Nanobody substitutions against an MBL fold metallo-hydrolase

The site on this MBL fold metallo-hydrolase posed a problem of mixed chemistry. It consisted mostly of loops, with aromatic rings and cysteines among acidic and basic side chains, so a binder had to cover nonpolar surface without stranding charged groups away from water.

Target sequence: MKPKIEEIDFGKVVINGENYRDKDLIVYWDGTIETREKSHTFSEKDFKSILKKKPETVIISTGFYDCVKVDNMIDVLGRLHKVKVIKSRTQEACKTFNELEGKIAIFIHPTC

Starting nanobody (VHH) sequence: EVQLVESGGGLVQAGGSLRLSCVASGIDISVHEMAWYRQPPGNERDWVATIFKEHTSYADSVKGRFTVSRDNAKNTLYLQMNSLEPEDTATYYCWDDNERIWGQGTLVTVSS

All structures were computer models, and all effects on binding were predicted from them, not measured. Numbering ran sequentially along each chain and followed no antibody scheme. Each candidate was made from the incumbent, the best design at that point, and compared with it.

(1) E54D shortened an acidic side chain in the binder's CDR2. The starting design could not be placed reliably on the target, so the partners of E54 were unknown. The substitution was predicted to be neutral, and the starting design remained the incumbent. The candidate's placement was also uncertain, leaving only the suggestion that side-chain length mattered little here.

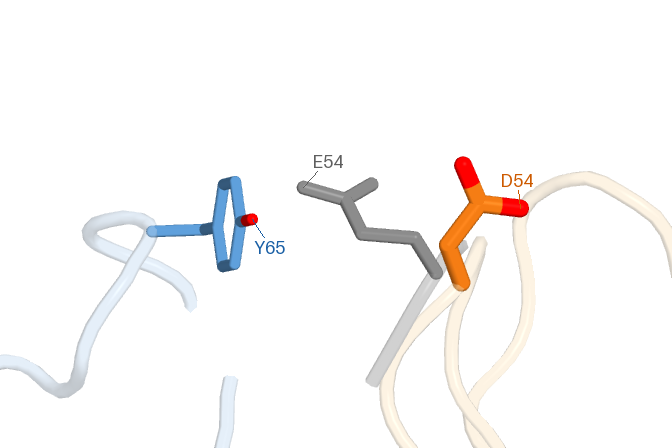
E54D is shown with target Y65, with the old side chain in gray, the new one in orange and the target in blue. Dashes in these pictures mark polar contacts in a single prediction; the text goes by what most predictions agree on, which may be fewer bonds.

(2) E33D made the same shortening in CDR1, at another glutamate whose contacts were undefined. Predicted binding was weaker, and E33 was kept. No dependable pose emerged to explain the loss, but because the charge was preserved, the reach or geometry of the carboxylate may have mattered.

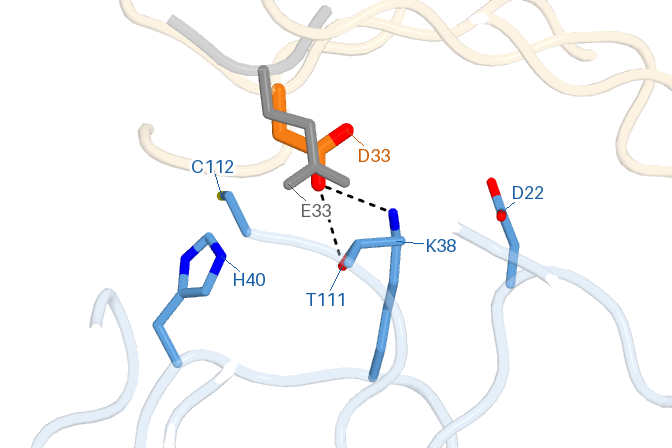
E33D is shown with target D22, K38, H40, T111 and C112.

(3) F52W enlarged an aromatic residue in CDR2 that had no assignable partners in the starting model. The substitution was expected to hurt and was dropped. The tryptophan could not be located with confidence either, so a poor fit for its larger ring was only a possibility.

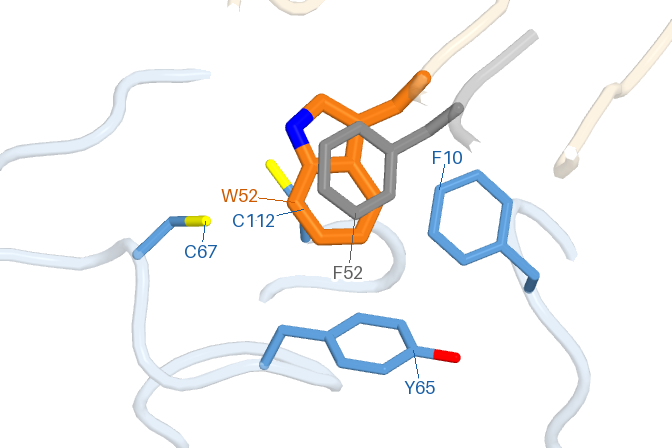
F52W appears with target F10, Y65, C67 and C112.

(4) E33H replaced the CDR1 glutamate, still without known contacts, with a mostly uncharged imidazole. The predicted effect was negative, and the incumbent stood. The model gave no trustworthy contacts for histidine, whose ability to form hydrogen bonds apparently did not make it a substitute for glutamate.

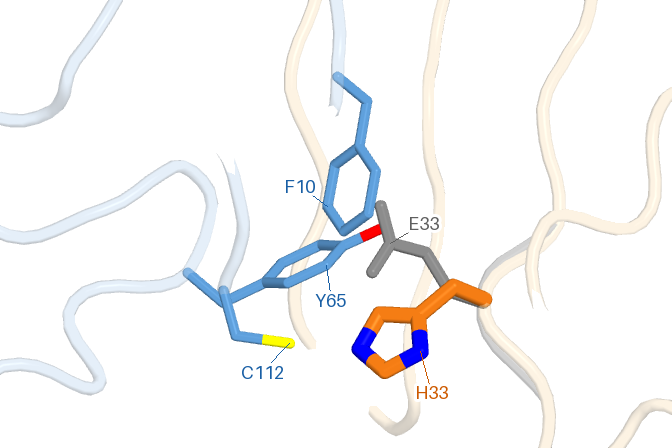
E33H is drawn with target F10, Y65 and C112, with the earlier binder superposed on the candidate's pose.

(5) E33Y put a large phenolic side chain in place of the same unplaced glutamate. It was predicted to be harmful and was not retained. The binding geometry again stayed unresolved. Taken with aspartate and histidine, the result suggested that this position needed both the charge and the length of glutamate.

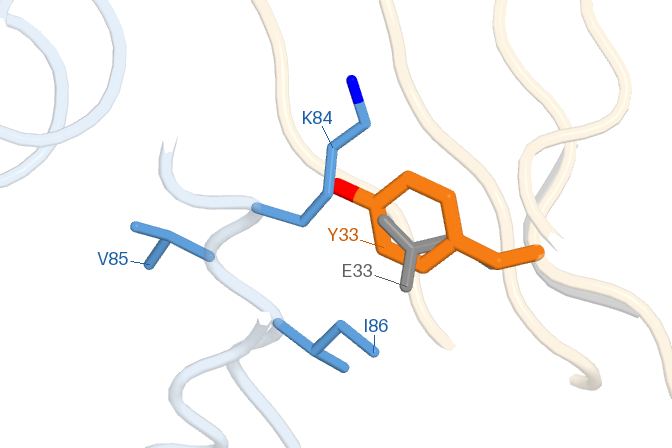
E33Y is drawn with target K84, V85 and I86, with the earlier binder superposed on the candidate's pose.

(6) H55R exchanged a CDR2 histidine of undetermined contacts for a long, positively charged side chain. Predicted binding was stronger, and this candidate became the incumbent. The nanobody now had a well-defined pose, in which R55 lay against target F10, F64 and Y65. Arginine can offer aromatic rings both an aliphatic stem and a flat cationic group, and its extra reach probably helped it engage this patch.

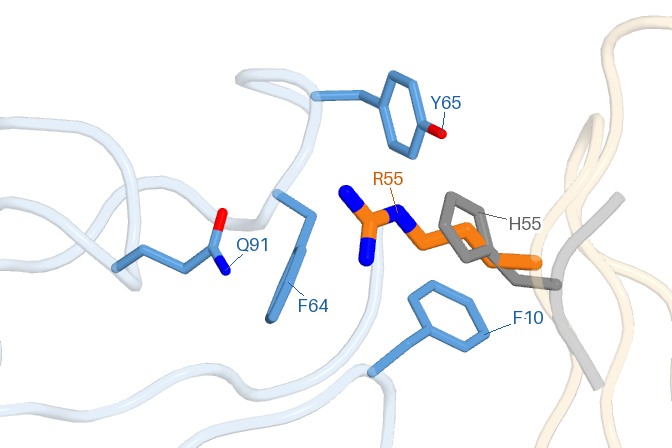
H55R is shown with target F10, F64, Y65 and Q91.

(7) S57Y, made on the H55R design, replaced a CDR2 serine that rested against target F10 and hydrogen-bonded to its backbone. The substitution was predicted to be strongly deleterious, so serine stayed. The candidate had no reliable pose. A serine so close to the target's main chain probably had little space around it, and tyrosine could hardly have put its hydroxyl in the same spot.

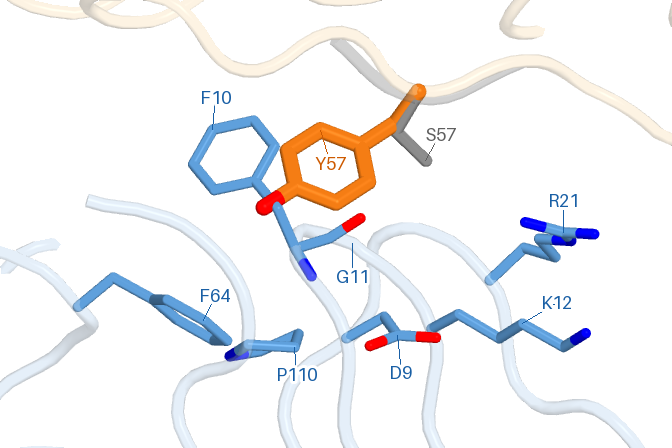
S57Y is overlaid on the earlier design's pose, among target residues including D9, F10, G11 and R21.

(8) D97S removed a CDR3 carboxylate that formed a hydrogen bond with target H40. The change was predicted to be helpful, making H55R/D97S the incumbent. S97 only grazed H40, so the contacts did not explain the gain. One possibility was that holding a charged aspartate at the interface cost more in lost hydration than its hydrogen bond returned.

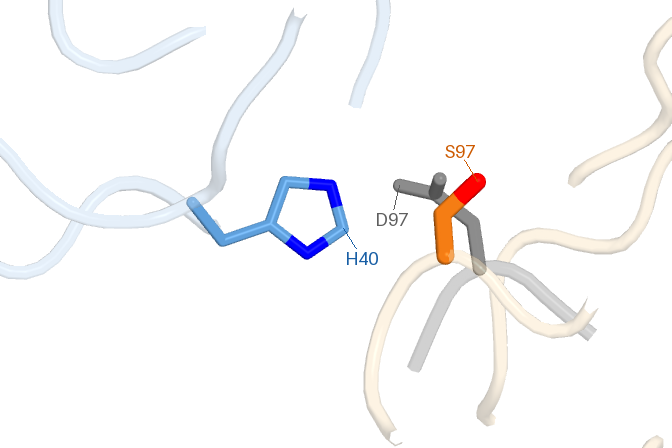
D97S appears beside target H40.

(9) F52D put a short acid in place of the CDR2 phenylalanine, which in the incumbent nestled against target F10, Y65, C67 and C112. Predicted binding was much weaker, and the candidate was set aside. Its contacts could not be established. The likely cause was the loss of a fitted ring, perhaps compounded by bringing a charge into largely nonpolar surroundings.

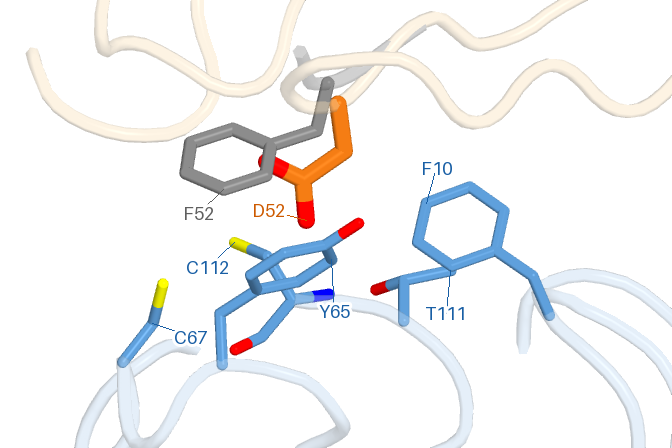
F52D is overlaid on the earlier design's pose with target F10, Y65, C67, T111 and C112.

(10) F52N substituted a neutral amide for the same ring and its contacts with the target's aromatics and cysteines. The predicted effect was strongly negative, and F52 was retained. No settled pose resulted. Since asparagine carries no charge, charge alone was unlikely to explain the aspartate result. With the earlier tryptophan candidate, this pointed to a need for a nonpolar side chain of about phenylalanine's size and shape.

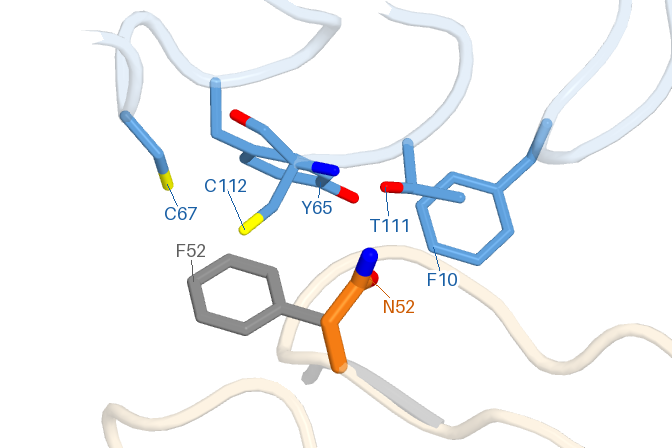
F52N is superposed on the earlier design's pose alongside target F10, Y65, C67, T111 and C112.

(11) S57G removed the side chain of the CDR2 serine, which in this incumbent still touched target F10 but no longer showed the backbone hydrogen bond. It was expected to hurt badly and was discarded. The model could not place the candidate securely. Glycine may have removed a small, close contact or loosened the binder's backbone. Given the tyrosine result, the position seemed to tolerate only a narrow range of sizes.

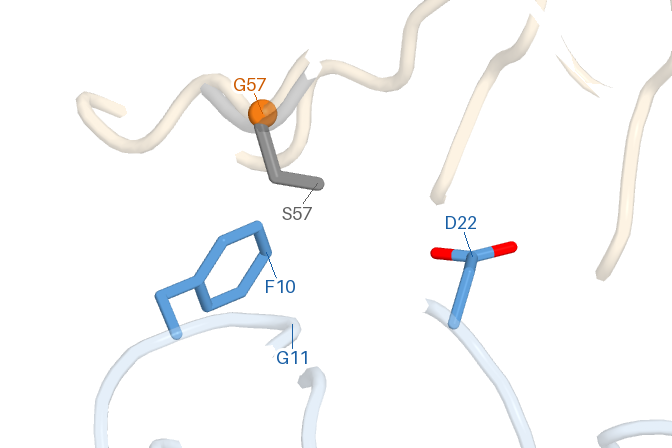
S57G is overlaid on the earlier design's pose with target F10, G11 and D22.

(12) R55K swapped one long cation for another in CDR2. In the incumbent, R55 formed a salt bridge with target D9 and lay against F10, F64 and Y65. The substitution was predicted to be harmless but offered no clear gain, so arginine was carried forward. K55 kept the contacts with F10 and Y65 and lacked those with D9 and F64. This suggested that laying a long, basic side chain along F10 and Y65 mattered more than the salt bridge did.

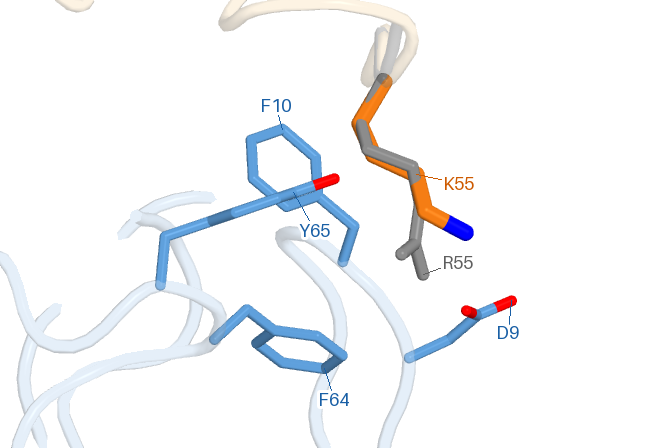
R55K is shown with target D9, F10, F64 and Y65.

(13) E33L introduced a branched hydrocarbon at the CDR1 glutamate. In the incumbent, E33 formed a salt bridge with target K38, hydrogen-bonded to H40, T111 and the backbone of C112, and also sat against C112. The substitution was predicted to be very harmful and was rejected. The candidate lacked a dependable pose, and leucine could not have supplied any of those polar bonds. The network also offered a reading of the earlier candidates: aspartate was probably too short, while histidine and tyrosine lacked the negative charge.

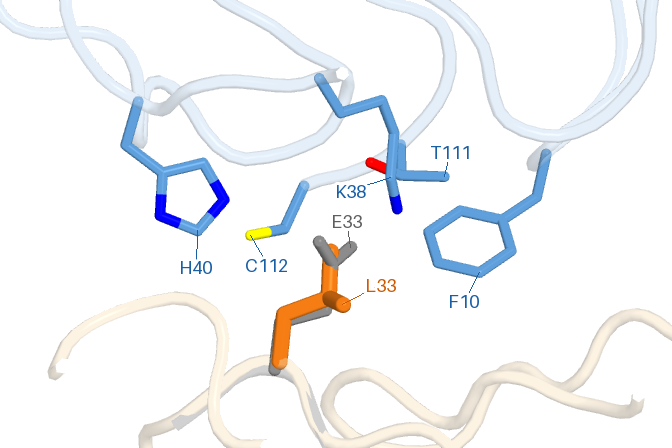
E33L is superposed on the earlier design's pose with target F10, K38, H40, T111 and C112.

(14) R100I replaced a CDR3 arginine that made a salt bridge with target E37 and a hydrogen bond to the backbone of K38. Predicted binding was weaker, leaving the incumbent unchanged. I100 made no consistent contact with the target. The loss probably reflected a side chain that was shorter and had neither a charge nor a hydrogen-bond donor for this polar loop.

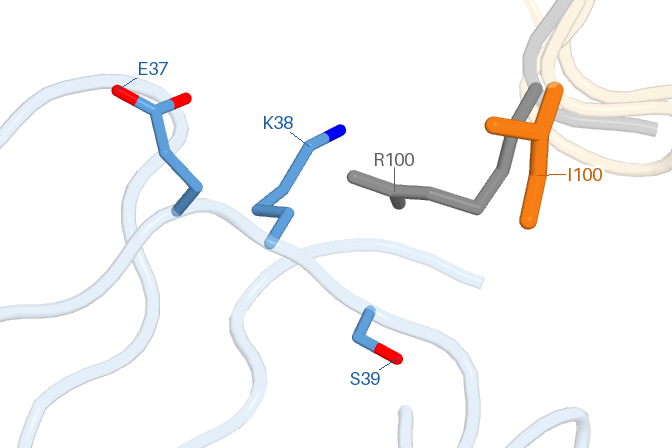
R100I appears with target E37, K38 and S39.

(15) N98F placed an aromatic ring at a CDR3 asparagine that only brushed target H40. It was predicted to be highly beneficial, and H55R/D97S/N98F became the incumbent. F98 pressed against target H40, C67 and C112, while binder R55 lost its contact with target F64. Binder F52 touched the same cysteines, so the new ring probably extended an existing nonpolar patch from a position that had contributed little.

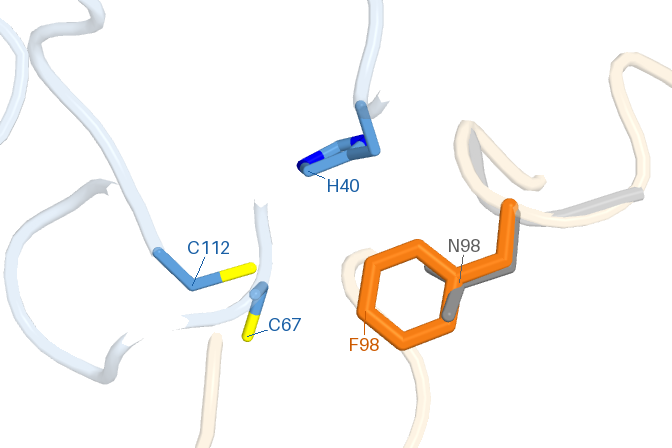
N98F is shown with target H40, C67 and C112.

(16) R100G removed the side chain of the CDR3 arginine, which in the new incumbent still engaged target E37 and the backbone of K38. The predicted effect was negative, and R100 stayed. Glycine, like isoleucine, found no lasting partner on the target. Similar results from such different residues suggested that the missing polar bonds were responsible.

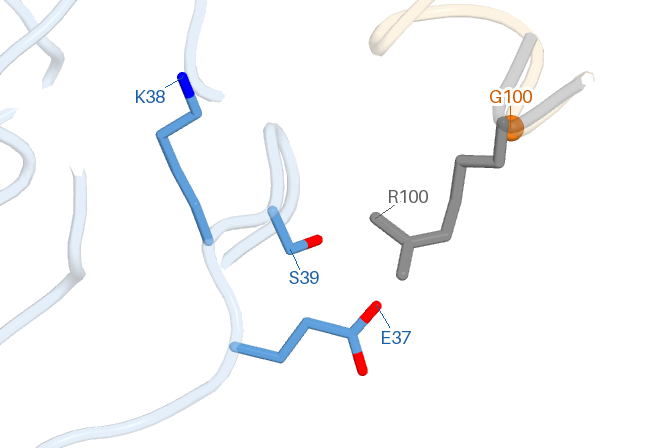
R100G is drawn with target E37, K38 and S39.

The best design overall was H55R/D97S/N98F. Its predicted binding was much stronger than that of the starting nanobody, and its interface was modelled with confidence.

Final nanobody sequence: EVQLVESGGGLVQAGGSLRLSCVASGIDISVHEMAWYRQPPGNERDWVATIFKERTSYADSVKGRFTVSRDNAKNTLYLQMNSLEPEDTATYYCWDSFERIWGQGTLVTVSS

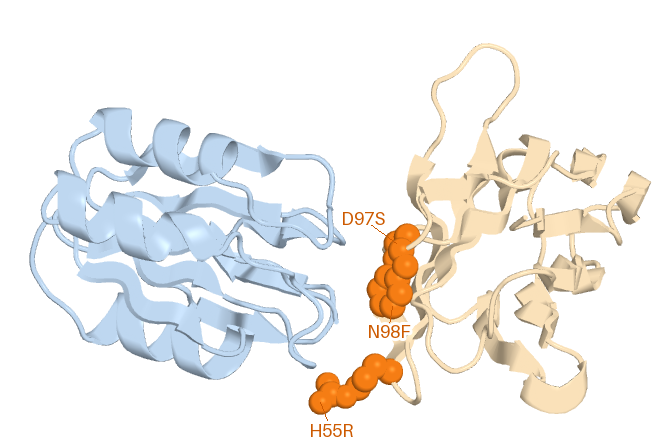
The whole final complex is shown with the target in pale blue, the binder in pale orange and the side chains of H55R/D97S/N98F as orange spheres.

The predictions favored a binder that covered the target's aromatics and cysteines with rings and matched the neighboring charges with long polar side chains. Phenylalanine suited binder position 52, against target F10, Y65, C67 and C112, and position 98, against H40 and the same cysteines. Glutamate was preferred at binder position 33 for the network around target K38, H40 and T111, and arginine at 100 for target E37. Position 55 accepted arginine or lysine along target F10 and Y65, and serine was favored at both 57 and 97.

Other modelled contacts were not probed in the final pose. Binder W47 and T50 hydrogen-bonded to target D22, binder D60 paired with target R21, and binder K53 and E54 met target Y65. Binder K63 lay near the like charge of target R21, with unknown effect.

The predictions argued against shortening or neutralizing binder E33, enlarging F52 or making it polar, putting a bulky ring or glycine at 57, and stripping R100 of its polar group. They did not reward every polar bond: the hydrogen bond from D97 and the salt bridge from R55 could each be given up without weakening predicted binding.